Side-chain swaps in a nanobody against Oxidation resistance protein 1

The starting design is a 121-residue nanobody modelled against Oxidation resistance protein 1 from Basidiobolus meristosporus CBS 931.73, or possibly one domain of it. Nothing here is measured in a lab: structures and outcomes alike come from computer prediction.

Target sequence: MKLRTRIPRARRLEPSWKLLYSLDQHGASIHTMYENSRDHQGPVVLAIKDSGSVIFGAYLTEPFQPHPGFYGNGESFLWKLANPDDVEPEIKVYPRSGENEYYMLSDLSFIAVGSSNGKFGLWLDSQFEEGVTSRCSTFDNEPLTTPKFSCVELEVWGISN

Starting nanobody: EVQLVESGGGLVQAGGFLRLSCELRGSISSSSRVAWFRQAPGKEREFVAGMVGVTYYAEFVKGRFTISRDNAKSTVYLQMSSLKPEDTAIYFCARGDIYGDLYDPDDYDYWGRGTQVTVSS

The two are predicted to dock like this:
Amino acid sequence: MKLRTRIPRARRLEPSWKLLYSLDQHGASIHTMYENSRDHQGPVVLAIKDSGSVIFGAYLTEPFQPHPGFYGNGESFLWKLANPDDVEPEIKVYPRSGENEYYMLSDLSFIAVGSSNGKFGLWLDSQFEEGVTSRCSTFDNEPLTTPKFSCVELEVWGISN
Amino acid sequence: EVQLVESGGGLVQAGGFLRLSCELRGSISSSSRVAWFRQAPGKEREFVAGMVGVTYYAEFVKGRFTISRDNAKSTVYLQMSSLKPEDTAIYFCARGDIYGDLYDPDDYDYWGRGTQVTVSS
């Protein structure tokens, strides 16, 4: 009761979005992405466009950083845009399933979101060139695009307030 | 060229300990995963332990074996304890792409020559 009834709503202030990292602006480097995100406190949005023009990503409660083992929390989710070329595309959201707590995993070689049975909901290499997506128990997601994809655009947005 | 070189096998009494090492040589993609498999005579190669950021274990070795990695040495270890005669096998280090099945040996591209572990009663 206490947590659910006391979760603050940002109705008085709209959340502000700050671009922390972009492939186009900062180059293809996980190290640069970690550096640009290091001082952000709060949620981040990962947004990806693949070579097939499919748009998808994750909402995460903290920025990616090198970390031993899984981290993050259950307010995280995966998402994808339905019909991204439409004027008003819809967002499909995959919230936590409750089956495991494997939200974020990252080191100097990759970033990942969601995992079960040695597979990842979303995974990207250190140069953000290639990724994989699979169904995983963390979010009961479908693959967000083709199981193996080429990343054309990637952005990390910090959210505050 | 990619090479995986196992060492540390040998003959040990039941209840004993061994530490296997797998040195990863050559250029290896950041999208790889590494695992230990084993093959007893007349049996299929089976998953023992693996890692891709975190560790995974076959049910039969739960609690007895620990996989770890030393990135500075490009080496993966399998610490084996409470060894049983049923653990007698050739142990292989393998590397595969991130999108393959962690537990399926057919999804691994590179293999070491293997190291023999023999556990006597």

Numbering runs sequentially along each chain and follows no antibody scheme. All three binding loops reach the target. In CDR1, the binder's Ser30 and Ser31 rest against the target's Ser109 and Trp123, respectively. In CDR2, Val52 meets target Phe120, Val54 meets target Phe70, and Tyr56 lies against target Gly118 while hydrogen bonding to Ser115. In CDR3, Ile98 sits on the target's Phe120 and Trp123, Tyr99 on its Val132 and Lys148, Leu102 on its Gly118, and Tyr103 on its Asn117. Each trial makes swaps in the binder, starting from the best design so far.

How does Val52→Thr/Leu102→Phe alter the predicted interaction with the target? It diminishes it, and the starting design stays. Val52 lies against target Phe120 and Leu102 against target Gly118, but the variant cannot be placed with confidence. Threonine brings a hydroxyl to a nonpolar contact, and phenylalanine is bulkier and stiffer than leucine, so either could be at fault.

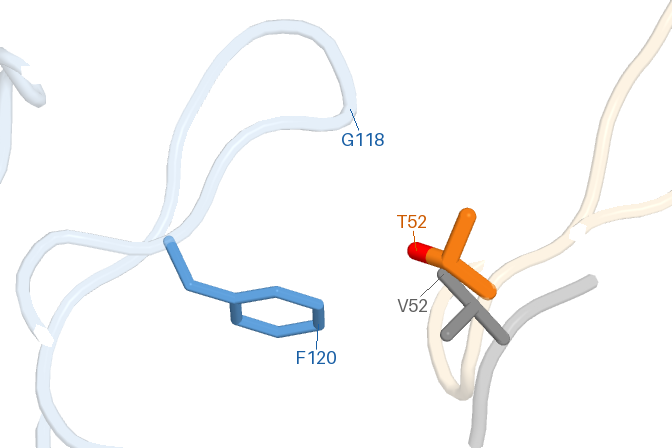
Val52→Thr near target Gly118 and Phe120, with the old side chain gray, the new one orange and target residues blue. The close-ups each come from a single predicted structure, whose polar contacts are dashed; the discussion ignores those that don't recur across predictions.

Is Ser30→His/Tyr99→Gly neutral for predicted binding? No, it is highly beneficial, and both swaps are carried forward. His30 gives up serine's contact with target Ser109 and finds no steady partner. Gly99 only grazes target Lys119 and Val132, where tyrosine lay against Val132 and Lys148. These lost contacts do not explain the gain. Removing the ring may let CDR3 settle better, since Ile98 now also reaches target Val132, but neither swap is tested alone.

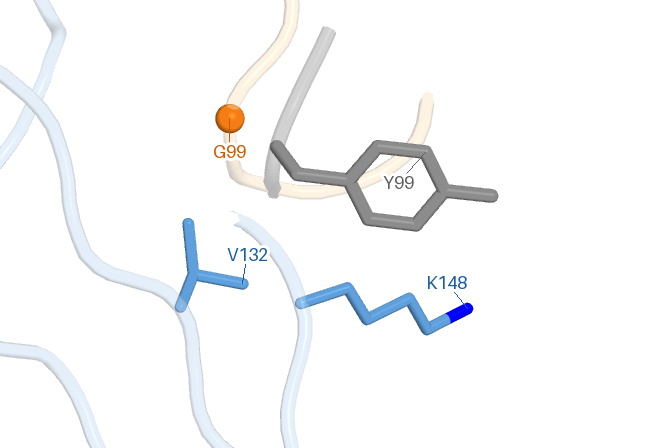
Tyr99→Gly beside target Val132 and Lys148.

How does Ser31→Gln/Asp101→Val stack up against the best design so far? It is predicted to fall far behind. Ser31 rests on target Trp123 and Asp101 brushes target Lys119, whereas the variant has no reliable placement. Glutamine may be too long beside the tryptophan, and valine removes a negative charge near the lysine.

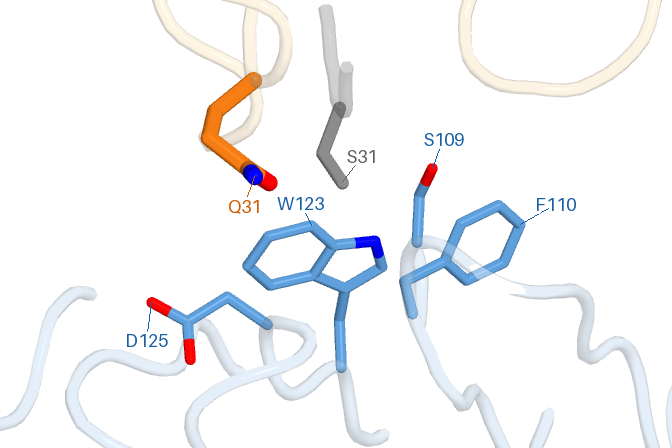
Ser31→Gln with target Ser109, Phe110, Trp123 and Asp125.

What does Val54→Gly/Gly99→Asp do to the expected affinity? It lowers it sharply. Val54 nestles against the target's Phe70 and Leu105, and glycine has no side chain to fill that space. Aspartate adds bulk and charge where Gly99 skims target Lys119 and Val132. With the variant's position uncertain, both remain only plausible causes.

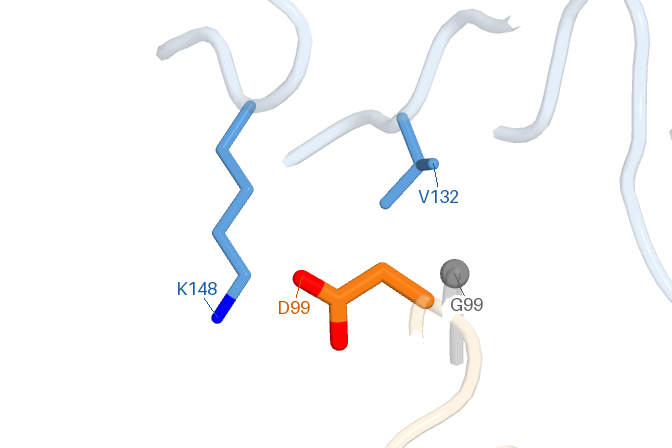
Gly99→Asp near target Val132 and Lys148.

How does Ile98→Val/Tyr103→Glu change the modelled interaction? It weakens it. Val98 keeps isoleucine's partners on the target, Phe120, Trp123 and Val132, though with one carbon fewer it may cover them less fully. Glu103 loses tyrosine's contact with target Asn117 and makes no lasting replacement. Either change could account for the drop.

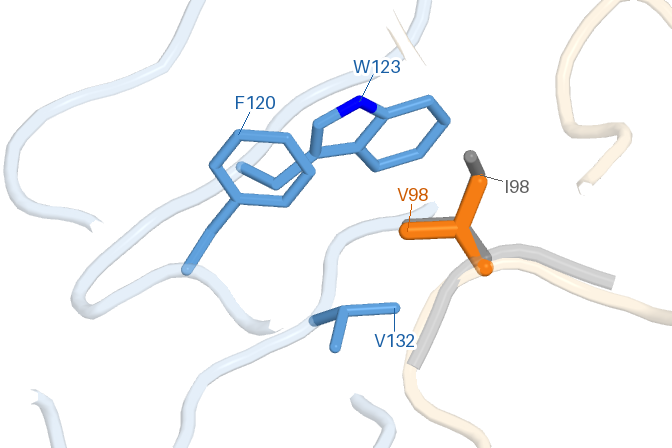
Ile98→Val against target Phe120, Trp123 and Val132.

Is His30→Ser/Ile98→Arg a neutral change in the prediction? No, it is detrimental. The restored Ser30 only brushes target Asp107, where histidine had no steady partner. Arg98 keeps target Trp123 but loses Phe120 and Val132, suggesting that a long, charged side chain suits this nonpolar patch poorly. The binder also shifts: its Val52 leaves target Gly118, its Val54 leaves Leu105 and meets the target's Tyr102, and its Tyr56 and Asp101 come against Asn117 and Lys119, respectively.

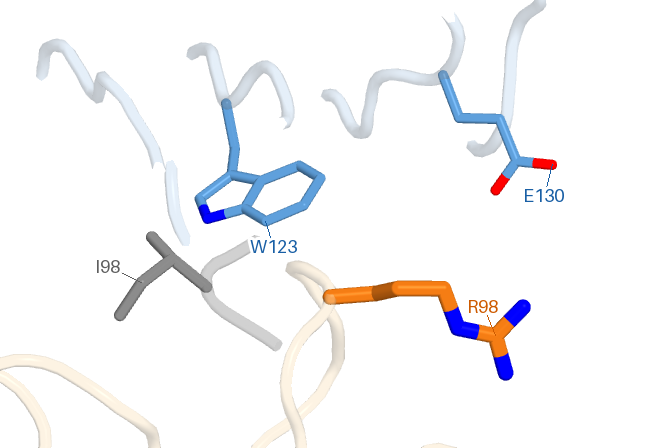
Ile98→Arg with target Trp123 and Glu130, the old binder laid onto the new pose.

Where does Val52→Thr/Leu102→Thr stand against the best design so far on predicted binding? Far behind it. Val52 touches the target's Gly118 and Phe120, and Leu102 also covers Gly118. The variant makes both positions more polar and finds no dependable fit. Thr52 has now appeared in two losing variants, which makes it suspect without isolating it.

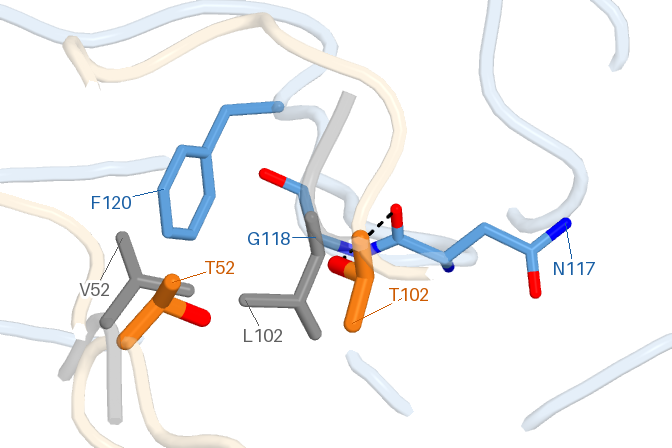
Val52→Thr/Leu102→Thr near target Asn117, Gly118 and Phe120.

What does Ile98→Gln/Tyr103→Ile do to the computed affinity? It cuts it greatly, leaving the binder's placement in doubt. Glutamine offers a polar amide to the target's Phe120, Trp123 and Val132, which probably prefer isoleucine's hydrocarbon. At 103, isoleucine replaces the ring that lay against target Asn117 with a side chain unable to form hydrogen bonds.

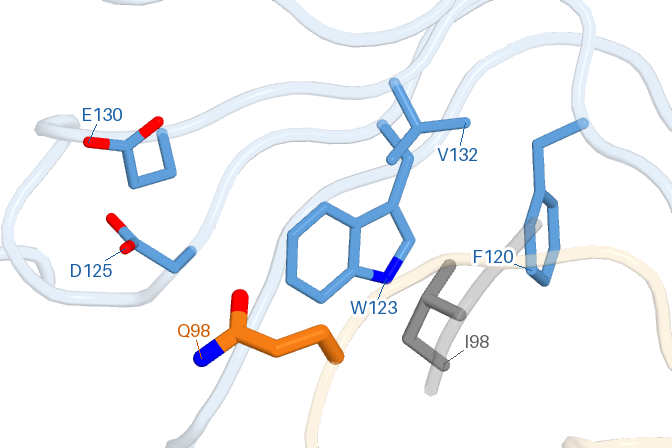
Ile98→Gln among target Phe120, Trp123, Asp125, Glu130 and Val132.

How does Leu102→Met/Tyr103→Asp alter the predicted interaction? It enhances it, and both swaps join the best design so far. Met102 keeps leucine's contact with target Gly118 and adds a backbone-to-backbone hydrogen bond with target Asn117. Asp103 hydrogen bonds to that asparagine, which tyrosine only leaned on. Nearby, the binder's Asp101 gains a hydrogen bond to Asn117 and a salt bridge with Lys119, and its Tyr56 comes against Asn117. Flexible methionine and short aspartate may together let CDR3 draw closer to this target loop.

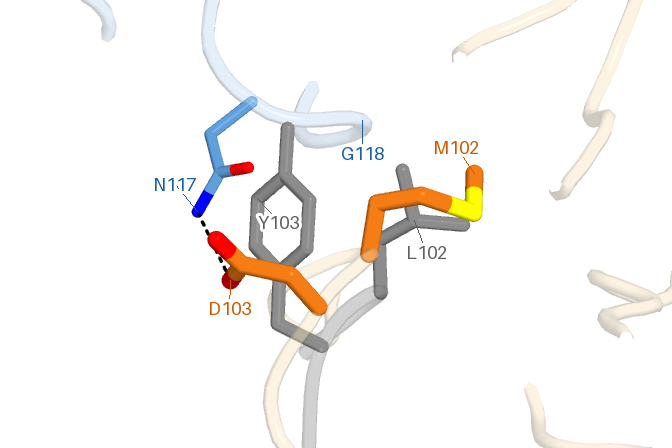
Leu102→Met/Tyr103→Asp beside target Asn117 and Gly118.

Is Asp97→Gly/Ile98→Leu neutral as far as modelled binding goes? No, it is strongly detrimental, and no trustworthy pose emerges. Asp97 forms a salt bridge with target Lys148, which glycine cannot do. Leucine is as nonpolar as isoleucine but branches farther from the backbone, so it may fit differently against target Phe120, Trp123 and Val132.

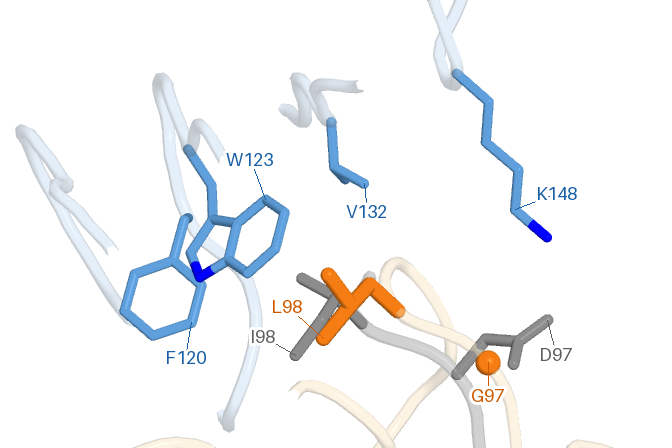
Ile98→Leu/Asp97→Gly with target Phe120, Trp123, Val132 and Lys148.

How does Gly53→Trp/Met102→Gln compare with the best design so far? The prediction puts it far behind, with no clear docking position. Gly53 lightly touches the target's Leu105 and Phe110, where there may be no room for tryptophan. Glutamine could in principle keep Met102's backbone bond to target Asn117, but it brings a more polar side chain to Gly118.

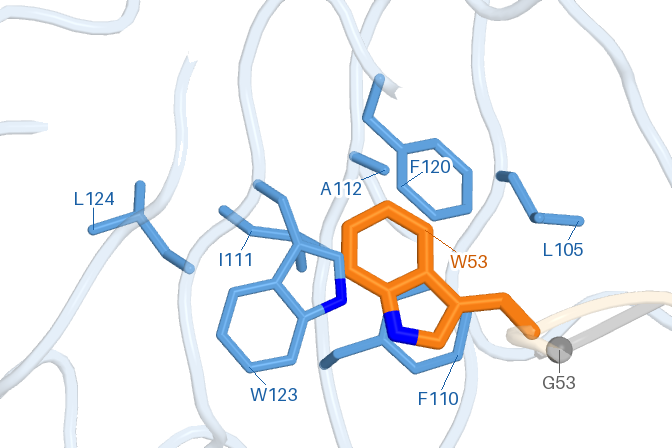
Gly53→Trp near target Leu105, Phe110, Phe120 and Trp123, the variant laid onto the earlier design's pose.

What does Val54→Trp/Ile98→Met do to the predicted affinity? It lowers it steeply. Trp54 retains the target's Phe70 and Leu105 and adds Gly69, while Met98 retains Phe120, Trp123 and Val132. The contacts therefore do not explain the loss. Compact, branched side chains may simply fit these surfaces better, since touching the same residues need not mean fitting them equally well.

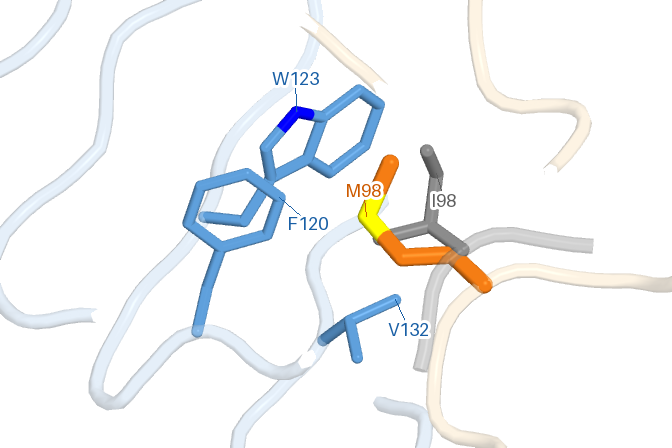
Ile98→Met against target Phe120, Trp123 and Val132.

How does Tyr56→Trp/Gly100→Leu affect the computed interaction? It diminishes it greatly, and the variant cannot be positioned reliably. Tyr56 lies along the target's Asn117 and Gly118, and Gly100 skims those residues and Lys119. Both swaps add bulk beside the same target loop and may crowd it.

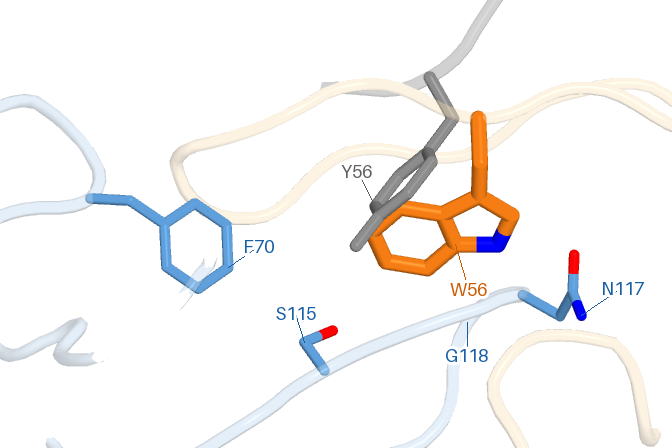
Tyr56→Trp with target Phe70, Ser115, Asn117 and Gly118.

Is Tyr56→Arg/Asp101→Glu neutral for expected binding? No, it is very harmful, and the pose becomes uncertain. Arginine replaces the ring against target Asn117 and Gly118 with a flexible, positive chain. Glutamate keeps Asp101's charge, but its extra carbon may misalign the hydrogen bond to target Asn117 and the salt bridge to Lys119.

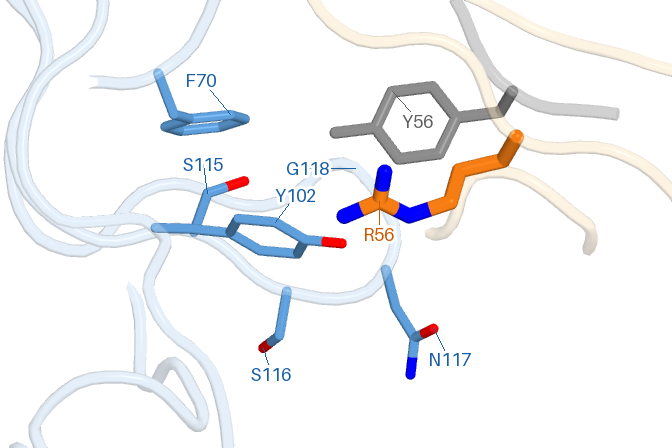
Tyr56→Arg near target Phe70, Tyr102, Ser115, Asn117 and Gly118.

How does Gly53→Val/Gly99→Trp stack up against the best design so far? It trails far behind in predicted binding and has no convincing placement. Gly53 grazes the target's Leu105 and Phe110, and Gly99 its Lys119, Val132 and Ser134. Side chains here could obstruct a close approach or restrict backbone shapes that glycine allows.

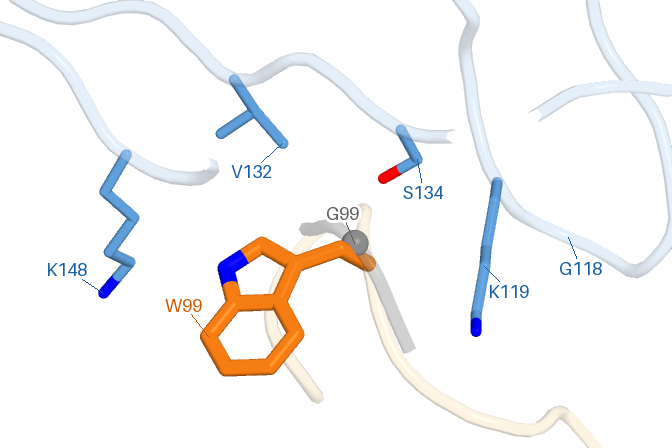
Gly99→Trp among target Gly118, Lys119, Val132, Ser134 and Lys148.

What does Gly53→Ser/Tyr56→Asp do to the modelled affinity? It reduces it severely, with no dependable pose. Serine is a small addition, but a polar one beside the target's nonpolar Leu105 and Phe110. Aspartate removes the broad ring that Tyr56 lays against target Asn117 and Gly118. The blame could belong to either.

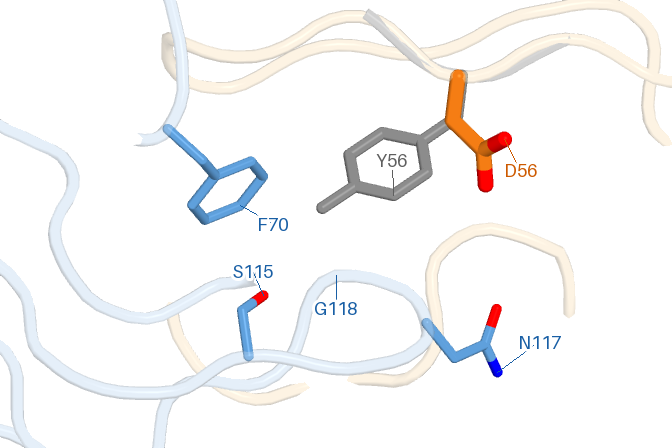
Tyr56→Asp near target Phe70, Ser115, Asn117 and Gly118, the variant laid onto the earlier design's pose.

How does Gly99→Tyr/Gly100→Asp alter the predicted interaction? It weakens it greatly, and the binder's position is left unresolved. Tyrosine returns near target Lys119, Val132 and Ser134, and aspartate replaces the glycine skimming Asn117, Gly118 and Lys119. The loss fits the idea that this part of CDR3 needs to stay small, though it cannot be pinned on the tyrosine alone.

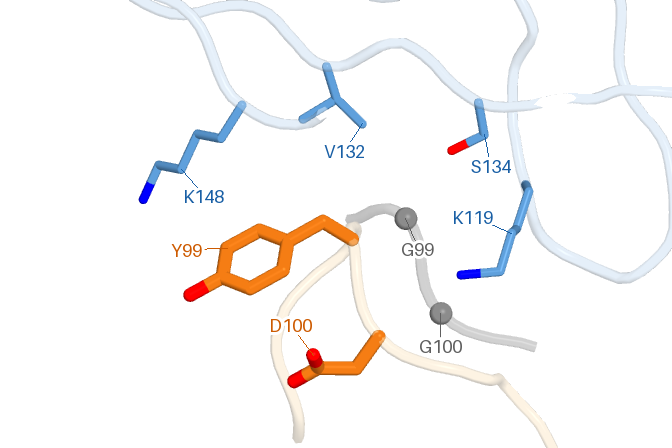
Gly99→Tyr/Gly100→Asp with target Lys119, Val132, Ser134 and Lys148.

Is Ile98→Tyr/Asp101→Trp neutral for computed binding? No, it is heavily detrimental and yields no reliable complex. Tyrosine may be too large for Ile98's place against target Phe120, Trp123 and Val132. Tryptophan removes the carboxylate with which Asp101 engages target Asn117 and Lys119.

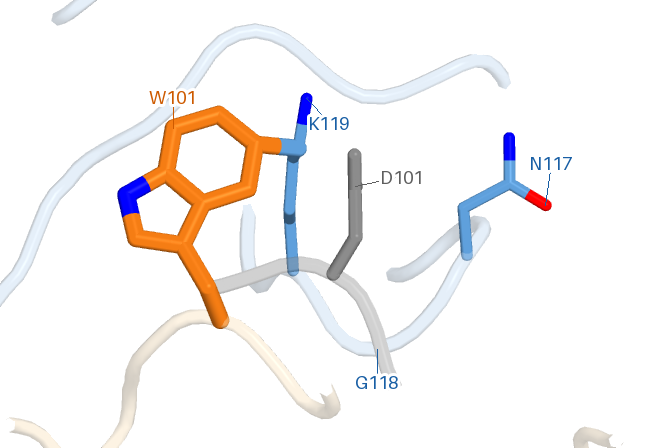
Asp101→Trp beside target Asn117, Gly118 and Lys119.

The best design overall carries Ser30→His/Tyr99→Gly/Leu102→Met/Tyr103→Asp. It is predicted to bind far better than the starting design, although confidence in its interface is only moderate.

Final nanobody: EVQLVESGGGLVQAGGFLRLSCELRGSISHSSRVAWFRQAPGKEREFVAGMVGVTYYAEFVKGRFTISRDNAKSTVYLQMSSLKPEDTAIYFCARGDIGGDMDDPDDYDYWGRGTQVTVSS

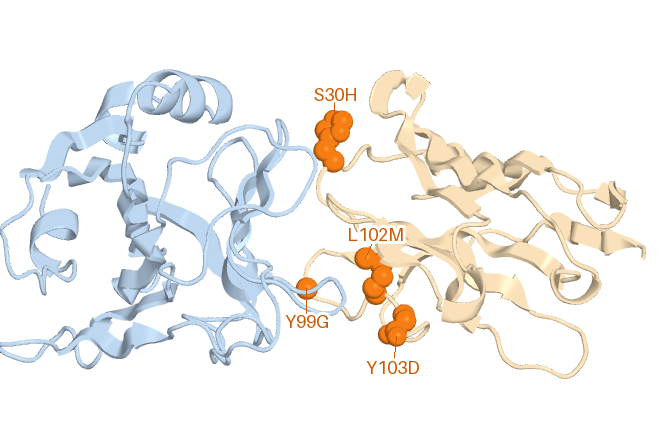
The whole final complex, with the target pale blue, the binder pale orange and the side chains that differ from the start as orange spheres.

For this target, the predictions favor compact, branched, nonpolar side chains against its hydrophobic surface: the binder's Ile98 on Phe120, Trp123 and Val132, Val52 on Gly118 and Phe120, and Val54 on Phe70 and Leu105. The small Ser31 sits against target Trp123, while His30 has no steady contact and no demonstrated role.

Along the target loop from Asn117 to Lys119, they favor Tyr56's ring and Met102's flexible chain for packing, with hydrogen bonds to Asn117 from Asp101, Asp103 and the backbone of Met102. Short acidic side chains meet the target's lysines, Asp101 pairing with Lys119 and Asp97 with Lys148. Glycine is favored at binder positions 53, 99 and 100, where the chains only just meet.

The predictions argue against filling those glycine positions, putting polar or bulky side chains at the nonpolar contacts, replacing Tyr56, or removing or lengthening the aspartates. Because every trial pairs two swaps, these preferences are inferences about single positions, and whether any of the designs really binds remains unknown.